# Minibinder substitutions against the peptidase ImmA

The target is the Zn-dependent peptidase ImmA (M78 family) from Oxalobacteraceae.

Target sequence: MALAEARPRTGVEAATKVLEHYWDGRIPIRPELIAERMKVAMVGRGAQGDDAYQFSGYFSFRDGVPTIEYNVNDPLVRRRFTVAHELGHFILGHQDAPRDYPDSFGSKNNSLVERQANQFAAELLMPAKVVKAMAFTGLTSVEALAEAFAVSKVAMGHRLSNLSLNT

Starting binder sequence: SKEQRIKNKLIILAIKLYVIGRKAGTTPTDADKKKVVEDFLKEKGVDTPDNIEKGFEYFKDKYPIFKEELTQ

Modelled complex:
Amino acid sequence: MALAEARPRTGVEAATKVLEHYWDGRIPIRPELIAERMKVAMVGRGAQGDDAYQFSGYFSFRDGVPTIEYNVNDPLVRRRFTVAHELGHFILGHQDAPRDYPDSFGSKNNSLVERQANQFAAELLMPAKVVKAMAFTGLTSVEALAEAFAVSKVAMGHRLSNLSLNT
Amino acid sequence: SKEQRIKNKLIILAIKLYVIGRKAGTTPTDADKKKVVEDFLKEKGVDTPDNIEKGFEYFKDKYPIFKEELTQ
Repeated sequence: MALAEARPRTGVEAATKVLEHYWDGRIPIRPELIAERMKVAMVGRGAQGDDAYQFSGYFSFRDGVPTIEYNVNDPLVRRRFTVAHELGHFILGHQDAPRDYPDSFGSKNNSLVERQANQFAAELLMPAKVVKAMAFTGLTSVEALAEAFAVSKVAMGHRLSNLSLNT
Repeated sequence: SKEQRIKNKLIILAIKLYVIGRKAGTTPTDADKKKVVEDFLKEKGVDTPDNIEKGFEYFKDKYPIFKEELTQ
């Protein structure tokens, strides 16, 4: 992210800044359009003839271009979350970790990095202020909210719980 | 119920219209709001004049709540 501000410390903070600068206000939020506006390339993998690709998604630099890979065989709602998740890795600088860290960072470090990317994706796709505003009008149906934000019911259920809006 | 599902959709449409206007720096008119309701009810095949008026009144009732909540 080429902003003049300091690099965000949390997934929520990072998503808030991305939405502020690159979101057009349309719901459902389209992470692929946000990535495009940020000059992040996207590559579909797993098509016929590419059967070896078994990841849901992957972020890397290809010839200096930030690039998100996604699995074309995944359902649309999963692909949207995947793109948001990988965009989180890019924004949070997960590939820019100092080289002097031990090579054998355990699963604990991987778990923290993935949790930050998940927190970014949740905020990007289901912004707390918008979800809360809908709930305050009395709309707390998980099915209706999941449809509106184009996320799974499970993801919306977790989001409502995390925002203390369930039941 | 079908009525509750329509009301839920009208809430969603109201906040969508508000958020778009907030990002663009514009305030939708009553005509803009009514058109959103009319287009939705037409899509559902229930766009009688009575339904449009009732749906518009419901939409208008919810819209100010979003303005208040999203400016905090």

Each binding outcome here is computed from the interface of a predicted structure, so neither structures nor outcomes are measured.

## 1. L70->M

L70->M, in binder helix 3, is predicted to diminish binding. The leucine rests against target K129, V130 and A133, whereas the mutant cannot be placed reliably on the target. Methionine is also hydrophobic, and without new contacts to compare, the reason is unclear. The starting design remains the baseline.

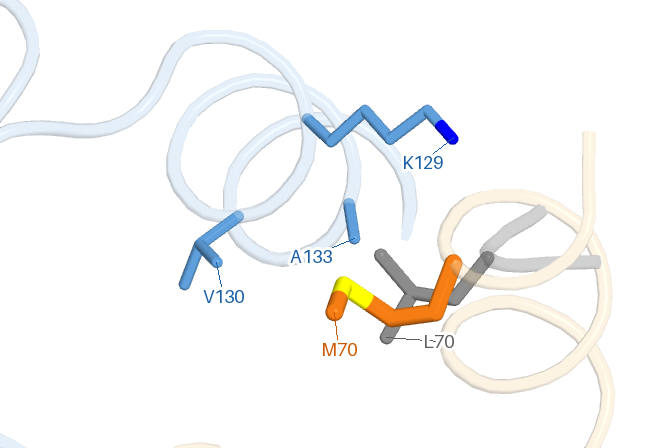
L70->M beside target K129, V130 and A133, with the old side chain in gray, the new one in orange and target residues in blue. These views use one predicted model apiece and draw its polar contacts as dashes; a bond that most other predictions lack is treated as absent in the text.

## 2. K23->R/F66->D

Combining K23->R in helix 1 with F66->D in helix 3 is predicted to be very harmful. Binder K23 hydrogen bonds to the backbone of target L19, E20 and W23, while binder F66 covers target A133 and T137. The mutant has no dependable binding mode. Arginine may fit the backbone site poorly, and aspartate may be costly to bury, but the two effects cannot be separated. Neither substitution is kept.

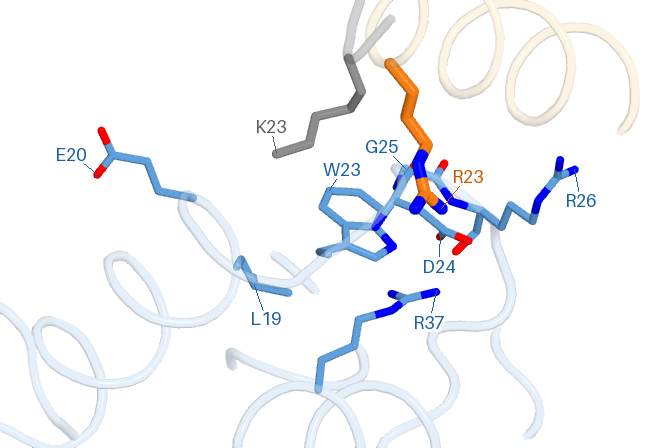
K23->R, with the mutant overlaid on the baseline pose, near target L19, E20 and W23 through R26.

## 3. K16->E

The helix 1 charge reversal K16->E is predicted to boost binding greatly. The lysine touches target I27 and hydrogen bonds to its backbone. Glutamate does both too, and also lies against target R26 and forms a salt bridge with it. Placing a negative charge beside that arginine probably explains the gain, which comes despite the loss of a salt bridge between binder K9 and target E147. Binder I12 and I15 now reach target I27 as well. This mutant becomes the baseline.

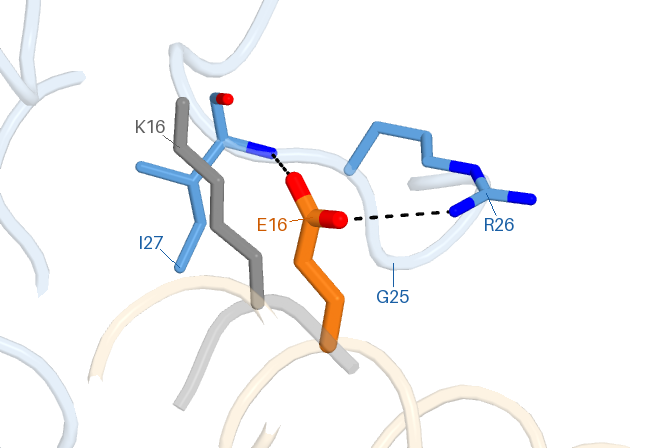
K16->E beside target G25, R26 and I27.

## 4. I20->R

I20->R, one turn further along helix 1, is predicted to be harmless. Both side chains lie against target G25 and R26. The new arginine brings a positive charge close to R26, but its long aliphatic stem may preserve enough packing to make that tolerable. The baseline keeps I20.

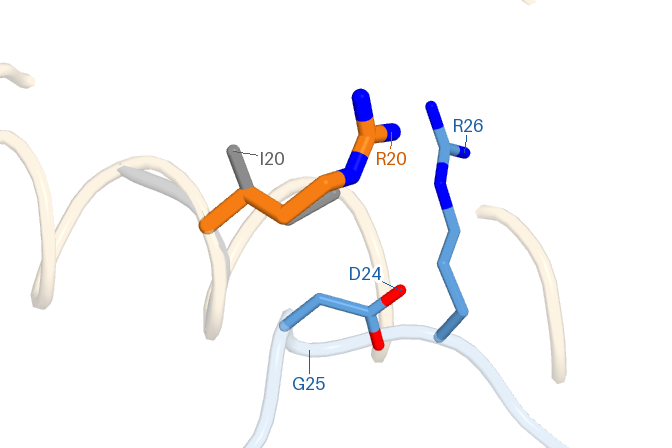
I20->R next to target D24, G25 and R26.

## 5. K23->Y

Binding is predicted to diminish with K23->Y in helix 1. Tyrosine keeps the contact with target W23, but of the lysine's hydrogen bonds to the backbone of target L19, E20 and W23, only the one to L19 survives. A hydroxyl probably cannot replace an ammonium group, which can donate to several carbonyls at once. K23 stays.

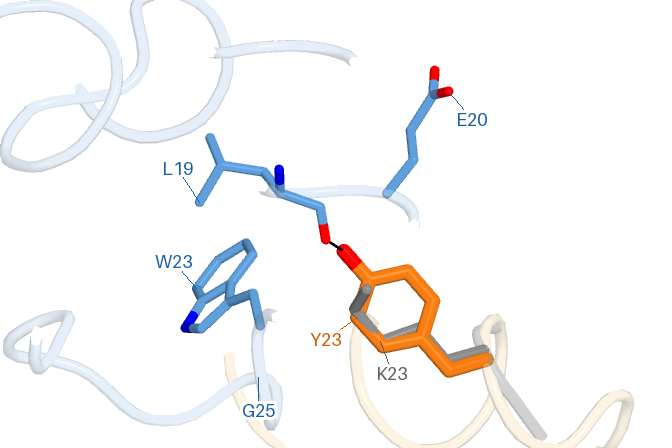
K23->Y among target L19, E20, W23 and G25.

## 6. E16->W

The substitution E16->W in helix 1 is predicted to diminish binding sharply. Glutamate pairs with target R26 and hydrogen bonds to the backbone of target I27, and the mutant yields no trustworthy model of the complex. Tryptophan cannot form the salt bridge, and its bulk may also crowd this target loop. E16 is retained.

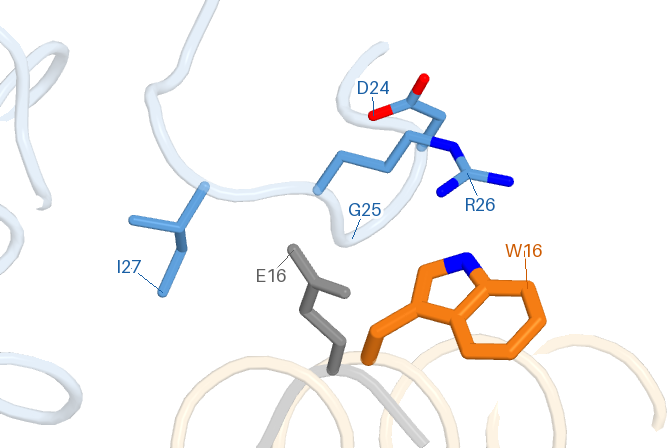
E16->W beside target D24, G25, R26 and I27.

## 7. Q72->S

At the binder's C terminus, Q72->S is predicted to leave binding about the same. The glutamine has no consistent target contact in the baseline, while the serine mutant shows a backbone hydrogen bond to target K129. The starting design makes that bond with glutamine, so it seems not to depend on the side chain. The baseline is unchanged.

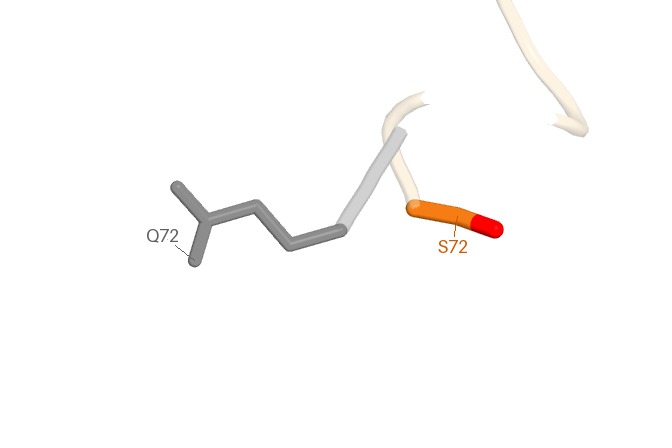
Q72->S, with no target residue near enough to be drawn.

## 8. Y58->F/E69->I

The helix 3 pair Y58->F/E69->I is predicted to be helpful. Binder E69 touches target A133 and F136, and isoleucine extends that contact to target K129 and K132. Binder Y58 only grazes target T137, and F58 has no lasting contact. A nonpolar side chain at 69 plausibly suits the alanine, the aromatic ring and the lysine stems, although no mutant tests either substitution alone. Both enter the baseline.

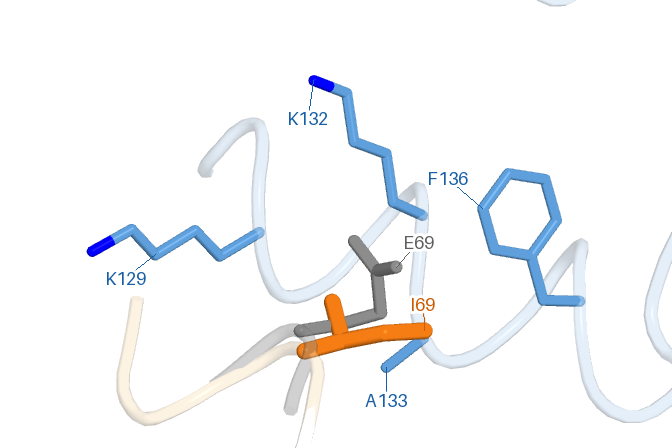
E69->I against target K129, K132, A133 and F136.

## 9. E16->D/K23->E

E16->D/K23->E, both in helix 1, is predicted to be severely harmful. The original residues hold target R26 and the neighbouring backbone, and the mutant settles into no clear position. Aspartate keeps the charge at 16 but has less reach, while glutamate at 23 cannot donate hydrogen bonds to carbonyls. Either or both could be responsible, and the pair is dropped.

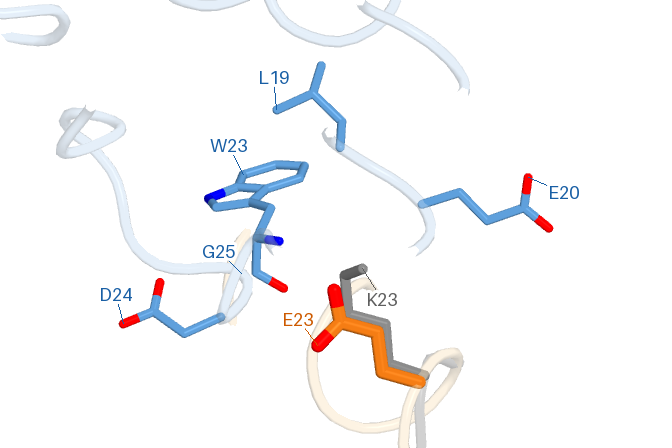
K23->E, with the mutant superimposed on the baseline pose, near target L19, E20, W23, D24 and G25.

## 10. Y18->F

Removing a hydroxyl from helix 1 with Y18->F is predicted to be harmless. Neither ring makes a persistent contact with the target, which probably explains the indifference. Y18 remains in the baseline.

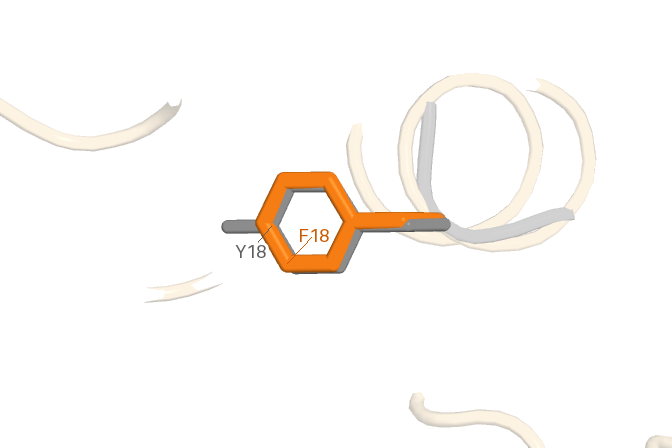
Y18->F, with no target residue within drawing range.

## 11. V19->I/L70->R

V19->I/L70->R, spanning helices 1 and 3, is predicted to diminish binding. Binder V19 touches target W23 and G25, but isoleucine meets only W23. Binder L70 sits on target K129, V130 and A133, whereas arginine just brushes K129, and the backbone hydrogen bond from binder Q72 to that lysine disappears. Both sites lose contact, so the blame cannot be assigned to one. The baseline stands.

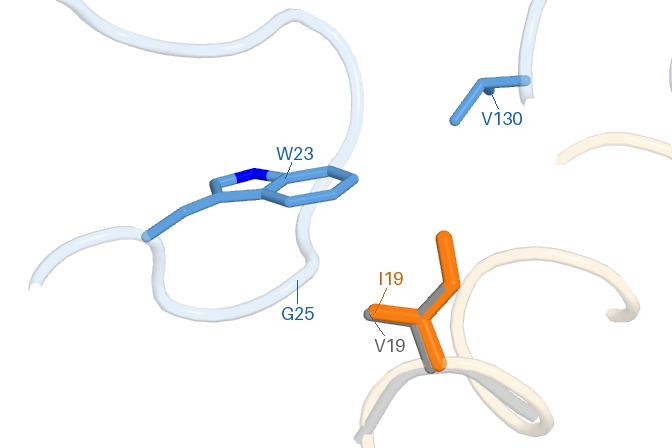
V19->I near target W23, G25 and V130.

## 12. I20->D/I65->Y

Together, I20->D in helix 1 and I65->Y in helix 3 are predicted to be harmful. Aspartate trades the packing on target G25 and R26 for a salt bridge with R26, and tyrosine retains little of the contact with target T137. Binder K23 also loses its hydrogen bonds to the backbone of target L19 and E20. These losses appear to outweigh the added charge pair, though each substitution's share is unknown. Neither is carried forward.

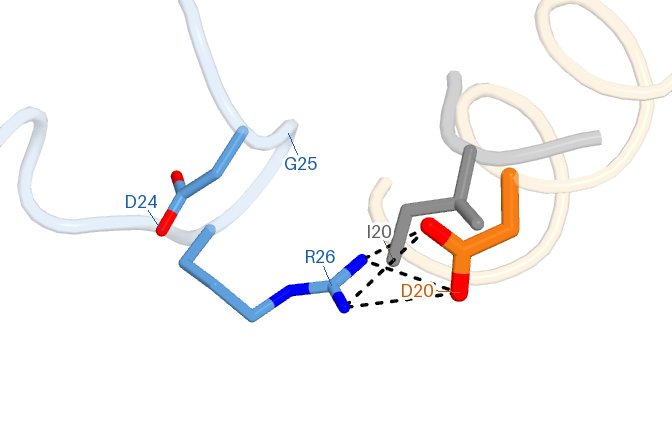
I20->D beside target D24, G25 and R26.

## 13. N8->F/L70->F

With N8->F/L70->F, in helices 1 and 3, predicted binding hardly moves. Binder F8 keeps the asparagine's contact with target L139 and adds target A144. Binder F70 stays on target K129 and V130 and gains a backbone hydrogen bond to K129, but leaves target A133. Binder V19, K23 and I65 each lose some packing, so gains and losses may cancel. The baseline keeps N8 and L70.

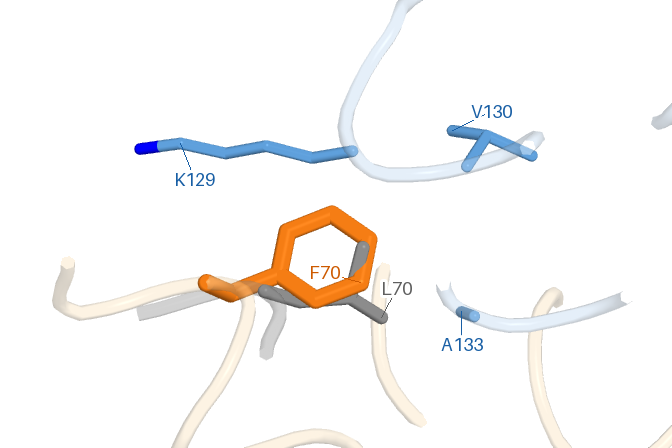
L70->F against target K129, V130 and A133.

## 14. K62->Q

K62->Q in helix 3 is predicted to be neutral. Lysine and glutamine both lean on target T137, which suggests that this contact does not need a positive charge. The substitution is not adopted.

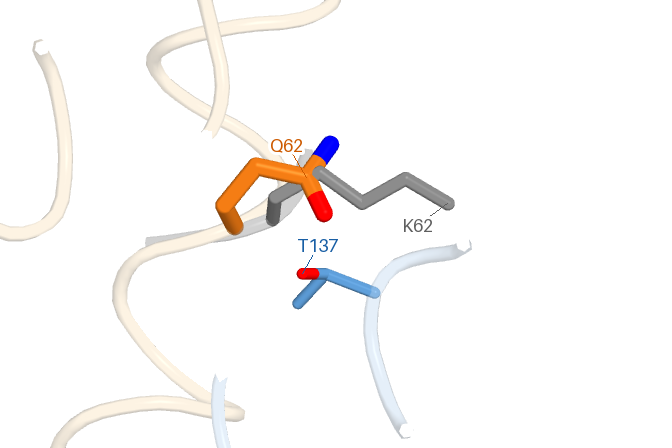
K62->Q next to target T137.

## 15. R5->H/K62->Q

Pairing R5->H in helix 1 with K62->Q is predicted to be harmless. Binder R5 has only a glancing contact with target E147, so histidine probably gives up little in losing it. Binder Q62 again preserves the contact with target T137. The baseline does not change.

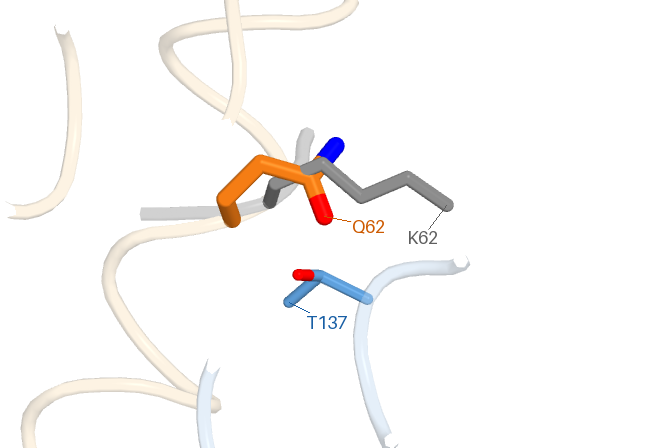
K62->Q in the double mutant, beside target T137.

## 16. F66->I

F66->I in helix 3 is predicted to boost binding. Phenylalanine touches target A133 and T137, and isoleucine touches only T137, so the contacts at this position do not explain the gain. Binder I15 newly reaches target V130, hinting that the smaller side chain lets helix 1 settle against the target. This mutant becomes the baseline.

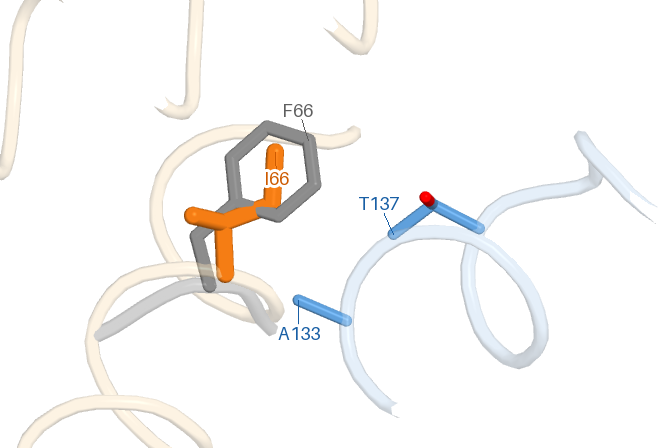
F66->I near target A133 and T137.

## 17. L70->H

The helix 3 substitution L70->H is predicted to have little effect on binding. Histidine keeps the leucine's contact with target K129 but loses target V130 and A133. The contacts do not show why this is tolerated when methionine, on a different baseline, is not. L70 stays.

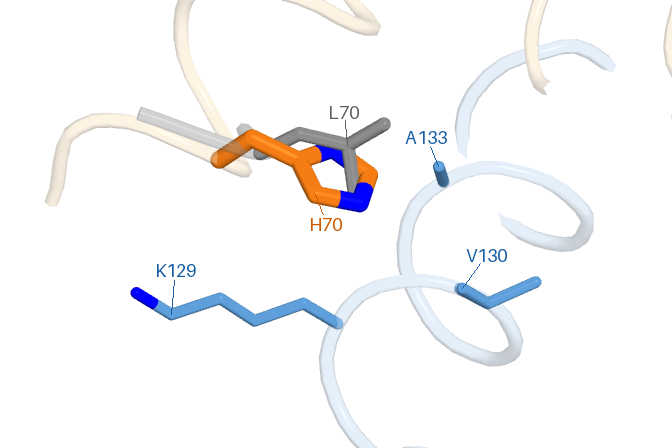
L70->H beside target K129, V130 and A133.

## Best design and what the target wants

The best design overall is mutant 16, which carries K16->E/Y58->F/F66->I/E69->I and is predicted to bind far better than the start, with a confidently modelled interface.

Final binder sequence: SKEQRIKNKLIILAIELYVIGRKAGTTPTDADKKKVVEDFLKEKGVDTPDNIEKGFEFFKDKYPIIKEILTQ

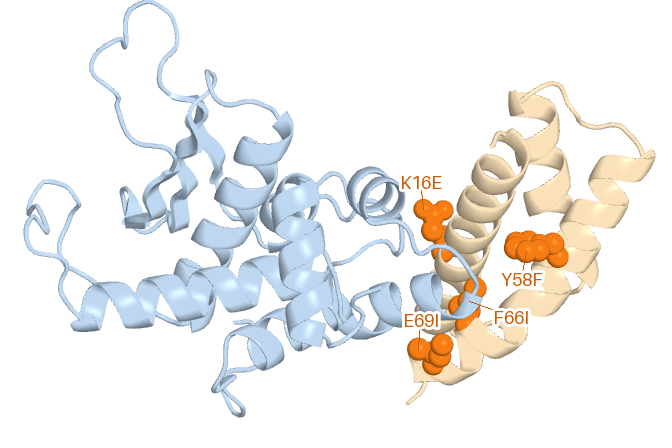
The whole final complex, with the target in pale blue, the binder in pale orange and the side chains that differ from the start as orange spheres.

The predictions favor two polar anchors on binder helix 1. Glutamate at 16 pairs with target R26 and bonds to the backbone of target I27, giving the largest predicted gain. Lysine at 23 bonds to the backbone of target L19, E20 and W23. Around them, binder I11, I12 and I15, which are never varied, cover a nonpolar target surface that includes I27, M134 and L139, while binder V19 and I20 lie along the target loop from W23 to R26.

On binder helix 3, the predictions favor branched aliphatic side chains facing the target helix from K129 to T137. That means isoleucine over phenylalanine at 66, isoleucine at 69 (tested only alongside Y58->F), and retaining I65 and L70, although 70 accepts histidine and, alongside N8->F, phenylalanine. Binder positions 5, 18, 62 and 72 tolerate the substitutions tried.

The predictions argue against lysine or tryptophan at 16, tyrosine at 23 and methionine at 70. They also disfavor K23->R/F66->D, E16->D/K23->E, V19->I/L70->R and I20->D/I65->Y as pairs. Every mutant that replaces binder K23 is predicted to bind worse, and an extra salt bridge seems a poor trade when it comes with the loss of packing and of that lysine's hydrogen bonds.